The starting design was a 126-residue nanobody modelled against a DUF86 domain-containing protein from a Candidatus Bathyarchaeota archaeon.

Target sequence: MAAEIAEMHETTALLSIRKREDFRENLIESIEEILSFSKVILNFLELNTPFKKSRIIECPDVFSCELEDLFGDSARGIEDLILDRLYKKINIKYEKDRNKKFEEYVHDALKLYIEYY

Starting nanobody: QVQLQESGGGLVQAGGSLRLSCAASGSISSASIAGWYRQAPGKEREFVAGIIGQRITFYADSVKGRFTISRDNAKNTVYLQMNSLKPEDTAVYYCAVEDFPGLSGYSDYISSEDYWGQGTQVTVSS

Folding the sequences together gives this model.
């Protein structure tokens, strides 16, 4: 009983880790597909800011803030394109909401991804 | 539709300087990314320098401190000032621009429109 319950918890934890890694890859791919210079931009951000690709789904607000510093008022539009691509990859409809932040969209998508995939 | 025309390439002695220009023939947003790539014979195309807007610049480690990218939006032109040239800088230099027409709000629109020049040869003799 106790060993079987511990094995179930361990298997569930490993599956959740894999789903989070898959989602991180989907988000990074979405950025790379929208920004042709993304490799250069992401490397610059990792070297010069608190941004890390490995933490993008834990701290998506950091990425959003750095994108705003680079692109100013255009950052929101670029974020919308990234989110539209991400949501297509996970088969969820992307609906624009001017009151909803980039990080909120990422967190909502991650929650759905872990629950249903 | 944007067309890019490079100029300023040529033959120069090691330690010398060249200034490349890339003139665009169409409207490009102020948020576009412009930059330079280079390709030496038998090698993959590699990034050299990029600029977002007029101030945010990026450089490959191999050219940092020697090359300066700048942009004149009034002339629709991107420049690469190359100083302290080395034989290793010998390559065809390509101008590239990424514009973001997806800022029009269409969710199915692919945002990046990539424009490339035909390249200009830079040869640095030792």
């Amino acid at each position: 009983m106790a060993a079987e319950i511990a094995e179930m918890h361990e298997t569930t934890a490993l599956l959740s880790i894999r789903k989070r890694e898959d989602f991180r890859e989907n988000l990074i791919e979405s950025i790379e597909e929208i920004l042709s210079f993304s490799k250069v931009i992401l490397n610059f951000l990792e070297l010069n800011t608190p941004f890390k690709k490995s933490r993008i789904i834990e701290c998506p607000d950091v990425f959003s803030c750095e994108l705003e510093d680079l692109f100013g008022d255009s950052a929101r539009g670029i974020e919308d394109l990234i989110l539209d691509r991400l949501y297509k990859k996970i088969n969820i409809k992307y609906e624009k909401d001017r009151n909803k932040k980039f990080e909120e969209y990422v967190h909502d998508a991650l929650k759905l991804y872990i629950e249903y995939y | 539709q944007v067309q890019l025309q490079e100029s300023g390439g040529g033959l120069v002695q090691a330690g010398g300087s060249l200034r490349l220009s890339c003139a665009a023939s169409g409207s490009i947003s102020s948020a576009s990314i412009a930059g330079w790539y280079r390709q030496a014979p038998g090698k993959e195309r590699e990034f050299v320098a990029g600029i977002i807007g007029q101030r945010i610049t990026f450089y490959a480690d191999s050219v940092k401190g020697r090359f300066t990218i700048s942009r004149d939006n009034a002339k629709n032109t991107v420049y690469l000032q190359m100083n302290s040239l080395k034989p290793e800088d010998t390559a065809v230099y390509y101008c590239a621009v990424e514009d973001f027409p997806g800022l029009s709000g269409y969710s199915d629109y692919i945002s990046s429109e990539d424009y490339w020049g035909q390249g200009t040869q830079v040869t640095v003799s030792s």

Residues are numbered sequentially along each chain, not by an antibody scheme. All structures and binding outcomes here were predicted, and none was measured.

The nanobody sat on a largely hydrophobic surface. Ile33 of CDR1 and framework residues Tyr37 and Phe47 gathered around target Phe37. In CDR2, Ile52, Ile56 and Phe58 together covered target Val40, Phe44, Leu70 and Phe71. From CDR3, Phe100 lay against target Leu35, Phe71 and Ile78, while Glu98 and Asp114 hydrogen-bonded to target Ser36.

The first mutant had phenylalanine in place of Ile33, which touched target Phe37 and Phe71, and lysine in place of Gly102, which had no regular partner. Predicted affinity turned out much lower. The nanobody shifted, Phe33 missed target Phe71, and binder Phe47 left target Phe37. The ring may have been too bulky, although the lysine could have contributed.

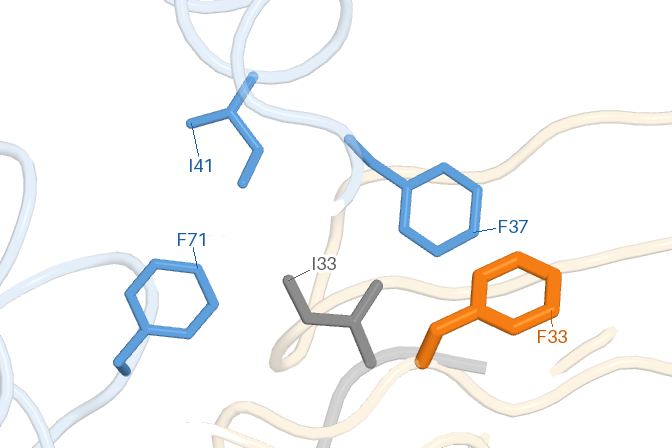
Phenylalanine (orange) in place of Ile33 (gray), with target Phe37, Ile41 and Phe71 (blue). Each close-up shows one of several predicted models, with close polar atoms joined by dashes; only those that persist from model to model count as bonds in the text.

Next came tyrosine in place of both Ile52, which rested on target Leu70 and Phe71, and Gly105, which made no lasting contact. Carrying these, the binder was predicted to bind far worse than the starting design. No reliable pose emerged, so contacts could not explain the loss.

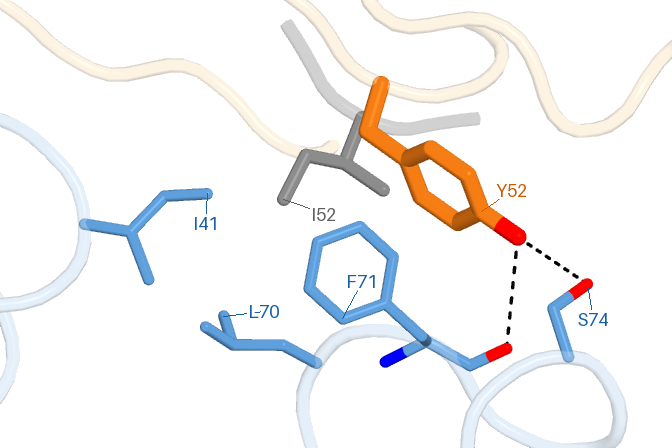
Tyrosine in place of Ile52, with target Ile41, Leu70, Phe71 and Ser74.

Another mutant put tyrosine in place of Glu98, serine in place of Gly102 and asparagine in place of Tyr109. Only the glutamate had engaged the target, along Leu35, Ser36 and Phe37. Modelled binding was impaired. Tyr98 still touched target Ser36 and Phe37 but made no hydrogen bonds to the serine, a plausible cause that this mutant did not isolate.

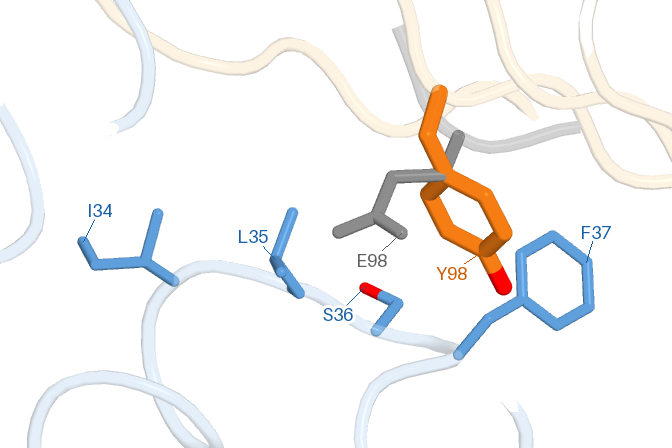
Tyrosine in place of Glu98, with target Leu35, Ser36 and Phe37.

Valine in place of Ile33 was then combined with threonine in place of Ile56 and aspartate in place of Tyr109. Ile33 had touched target Phe37 and Phe71, Ile56 target Leu70, and Tyr109 nothing consistently. The set was computed to be binding-neutral and was left behind. Val33 kept both aromatic partners, Thr56 only grazed target Leu70, and Asp109 stayed free, so the interface seemed little altered.

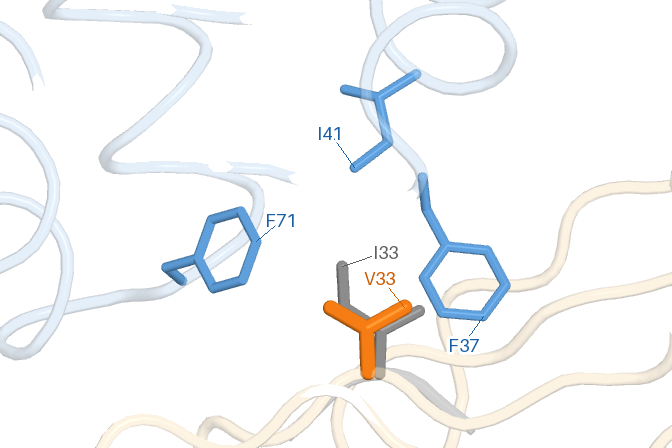
Valine in place of Ile33, with target Phe37, Ile41 and Phe71.

The next mutant joined valine in place of Ile33 with asparagine in place of Ala31 and isoleucine in place of Ser112. Ala31 had brushed target Phe71 and Ser74, and Ser112 target Glu33 and Ile34. Predicted affinity came out higher, and all three were carried forward. Val33 kept its partners, Asn31 hydrogen-bonded to the backbone of target Phe71, and Ile112 settled against target Ile34 and Leu81. Binder Asp108 also gained a backbone hydrogen bond to target Lys96 and a salt bridge with target Arg98. Firming up marginal contacts probably helped, though no single substitution could be credited.

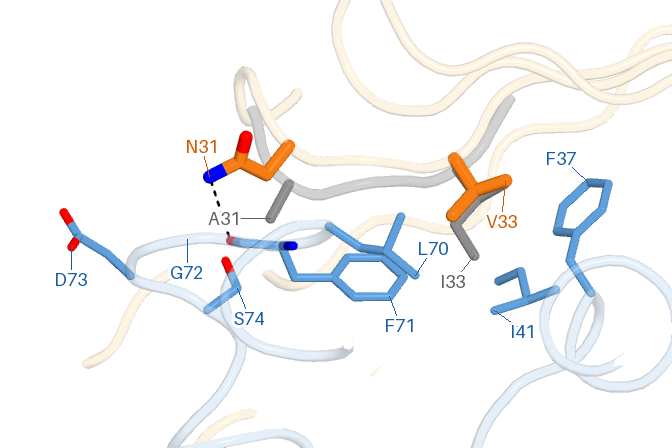
Valine in place of Ile33 and asparagine in place of Ala31, with target Phe37, Phe71 and Ser74.

On that background, isoleucine was tried in place of Glu98, a hydrogen-bonding partner of target Ser36. With it, the binder was expected to bind worse than the best design so far. Ile98 covered the same target residues without those bonds, and a new bond from binder Tyr37 to the serine's backbone apparently did not compensate. A carboxylate can accept hydrogen bonds from both a hydroxyl and a backbone amide, which a hydrocarbon cannot.

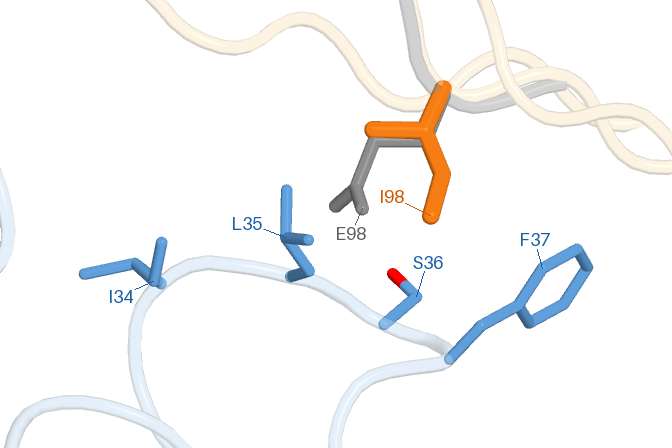
Isoleucine in place of Glu98, with target Leu35, Ser36 and Phe37.

Threonine in place of Ile56 and aspartate in place of Tyr109 then returned. Ile56 by now touched target Phe44 and Leu70, while Tyr109 still lacked a partner. Predicted binding was improved, and both were kept. Thr56 held the same contacts and Asp109 grazed target Lys96, although binder Asp108 lost its bond to that lysine. Negative charge near target Lys96 and Arg98 may have helped. The pair had earlier been part of a neutral mutant, which suggested that its value depended on the rest of the sequence.

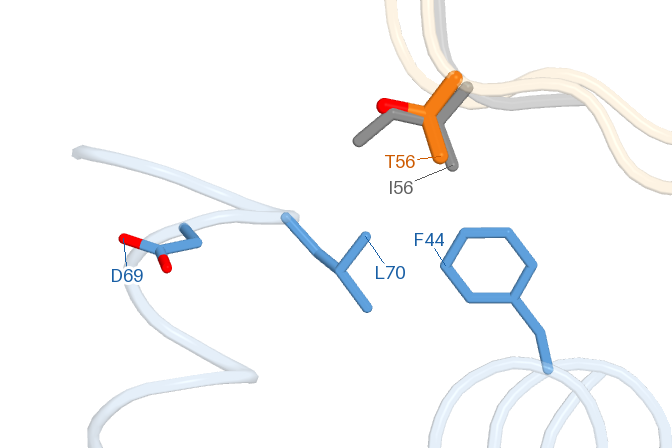
Threonine in place of Ile56, with target Phe44, Asp69 and Leu70.

The following mutant had methionine in place of Ala34, leucine in place of Glu98 and tryptophan in place of Ile110. Ala34 had skimmed target Phe37, Glu98 had bonded to target Ser36, and Ile110 had covered target Gly77, Ile78 and Leu81. The substitutions hindered modelled binding. Met34 found no stable partner, Leu98 lacked the hydrogen bonds, and Trp110 retained only target Gly77. Both polar and hydrophobic losses probably mattered.

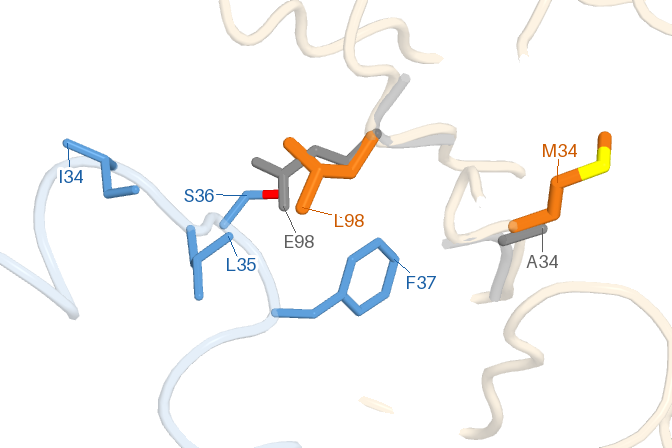
Leucine in place of Glu98 and methionine in place of Ala34, with target Leu35, Ser36 and Phe37.

Isoleucine then went in place of Val33, beside target Phe37 and Phe71, and glutamate in place of Asp114, which bonded to target Ser36. Computed affinity turned out lower. Both new residues kept those interactions, but binder Asn31 no longer lay against target Phe71. An extra carbon at either site may have nudged the fit.

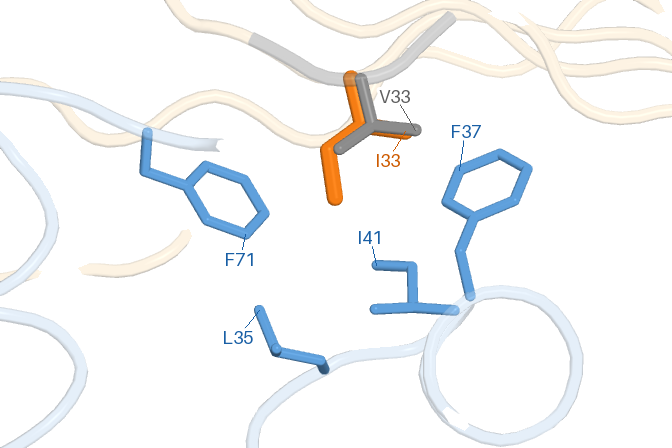
Isoleucine in place of Val33, with target Leu35, Phe37, Ile41 and Phe71.

Tyrosine was tried in place of Ile112, which sat against target Ile34 and Leu81. Carrying it, the binder was predicted to bind far worse than the best design so far. Tyr112 kept both partners, reached target Leu35 and hydrogen-bonded to the backbone of target Ile34, while binder Ile52 lost target Ile41. The ring may have disturbed the seating elsewhere, but the contacts did not explain so large a drop.

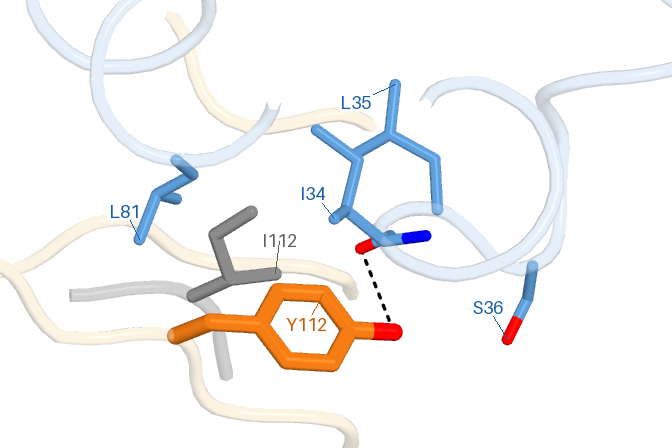
Tyrosine in place of Ile112, with target Ile34, Leu35 and Leu81.

Proline in place of Ile52 came with leucine in place of Asp108. Ile52 had touched target Ile41, Leu70 and Phe71, and Asp108 had lain against target Arg76. Predicted binding was severely impaired, and the complex could not be placed with confidence. Both mutants that altered Ile52 had ended this way, hinting that its branched hydrocarbon suited the site, although each carried a second substitution.

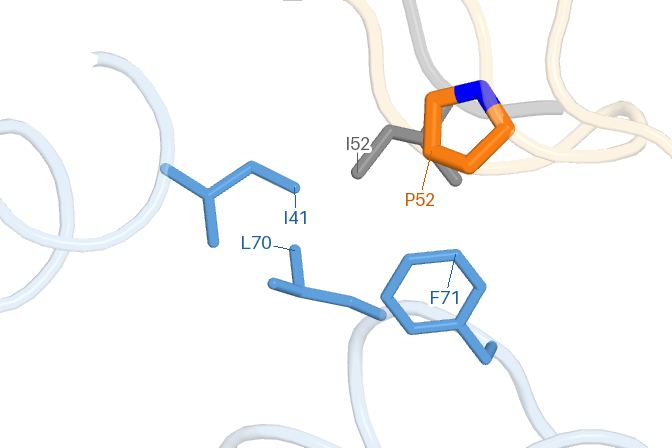
Proline in place of Ile52, with target Ile41, Leu70 and Phe71.

Next was tryptophan in place of Phe58, whose ring met target Val40, Ile41 and Phe44. This hindered binding in the model. Trp58 kept those neighbours, but binder Phe47 lost target Phe37 and binder Ile52 lost target Ile41. The larger ring probably propped nearby side chains away from the surface.

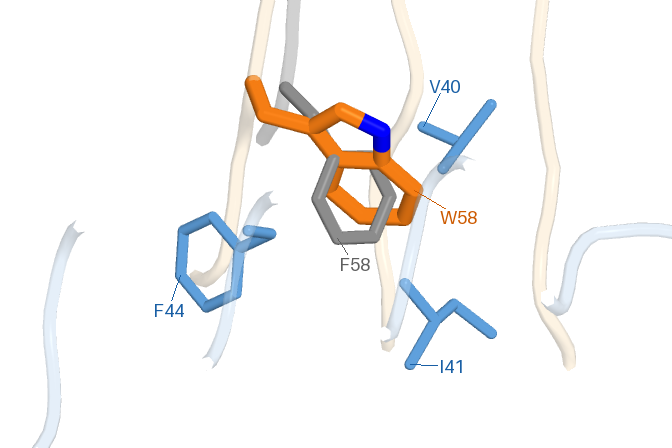
Tryptophan in place of Phe58, with target Val40, Ile41 and Phe44.

Isoleucine was then put in place of Pro101, which had no persistent contact with the target. Predicted affinity turned out higher, and the substitution was kept. Ile101 had no regular partner either, but binder Asp108 regained its backbone hydrogen bond to target Lys96 and lay against target Arg98. Proline restricts the backbone, so replacing it may have let CDR3 settle more closely.

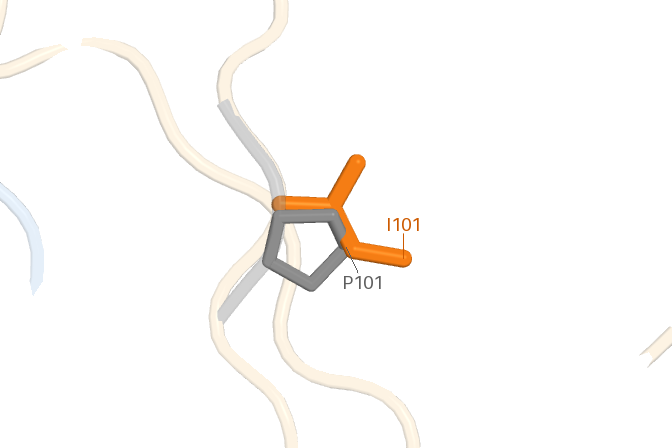
Isoleucine in place of Pro101, with no target residue near enough to be drawn.

Another mutant had proline in place of Thr57, which grazed target Phe44, and tyrosine in place of Phe58, which covered target Val40, Ile41 and Phe44. With these, the binder was expected to bind like the best design so far, and neither was adopted. Pro57 made no lasting contact, and Tyr58 moved to target Lys39, Asn43 and Leu47. Binder Val33 and Ile52 picked up contacts while Phe47 and Thr56 shed some, so gains and losses perhaps cancelled.

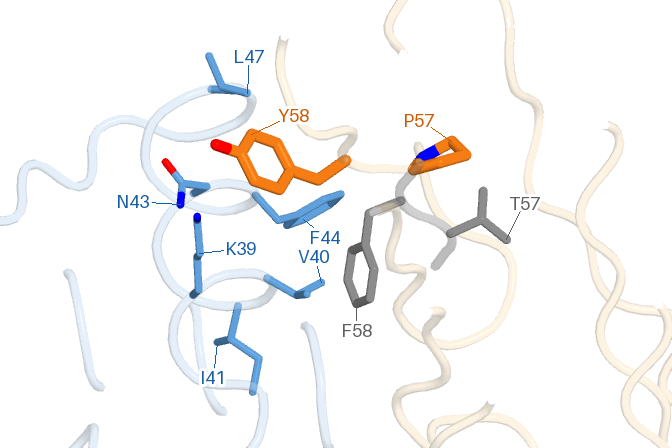
Tyrosine in place of Phe58 and proline in place of Thr57, with target Lys39, Val40, Asn43, Phe44 and Leu47.

Isoleucine in place of Val33 was then combined with methionine in place of Phe100 and arginine in place of Tyr106. Val33 had touched target Phe37 and Phe71, Phe100 had spanned target Leu35, Phe71, Ser74 and Ile78, and Tyr106 had leaned on target Arg98. Computed binding was impaired. Ile33 reached target Leu35, but Met100 lost it, and Arg106 brought a positive charge close to target Arg98. Repulsion and the missing rings may have outweighed the contacts gained.

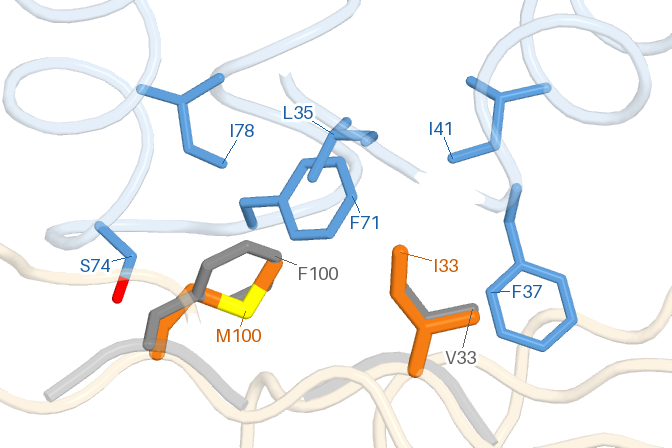
Methionine in place of Phe100 and isoleucine in place of Val33, with target Leu35, Phe37, Phe71, Ser74 and Ile78.

The best design overall carried Asn31, Val33, Thr56, Ile101, Asp109 and Ile112. Its interface was confidently modelled, and it was predicted to bind far better than the starting nanobody.

Final sequence: QVQLQESGGGLVQAGGSLRLSCAASGSISSNSVAGWYRQAPGKEREFVAGIIGQRTTFYADSVKGRFTISRDNAKNTVYLQMNSLKPEDTAVYYCAVEDFIGLSGYSDDISIEDYWGQGTQVTVSS

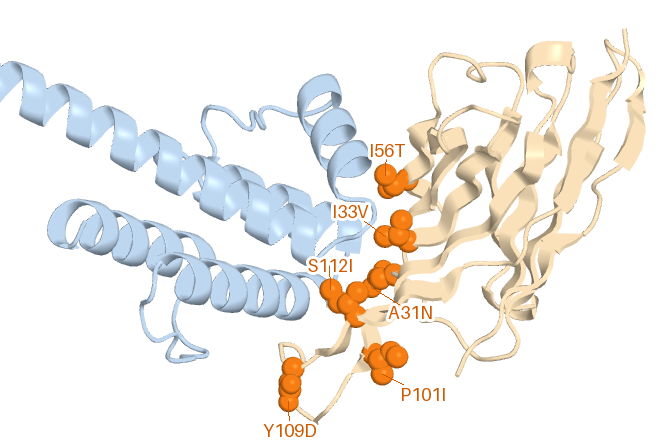
The final complex, with the target pale blue, the binder pale orange and the substituted side chains as orange spheres.

The predictions favored closely fitting hydrophobic side chains on this target: binder Val33, Ile52, Phe58 and Phe100 over the surface around target Phe37, Phe44 and Phe71, supported by framework Tyr37 and Phe47, with binder Ile110 and Ile112 against target Leu81. They favored polar groups where the target offered partners, namely binder Glu98 and Asp114 at target Ser36, binder Asn31 at the backbone of target Phe71, and acidic residues at binder positions 108 and 109 near target Lys96 and Arg98. Isoleucine was also preferred to proline at position 101, apparently through an indirect effect.

They disfavored a hydrocarbon at binder position 98, tryptophan at 58 and tyrosine at 112. Less certainly, because the substitutions came in groups, they argued against enlarging Val33, replacing Ile52 or placing a positive charge beside target Arg98.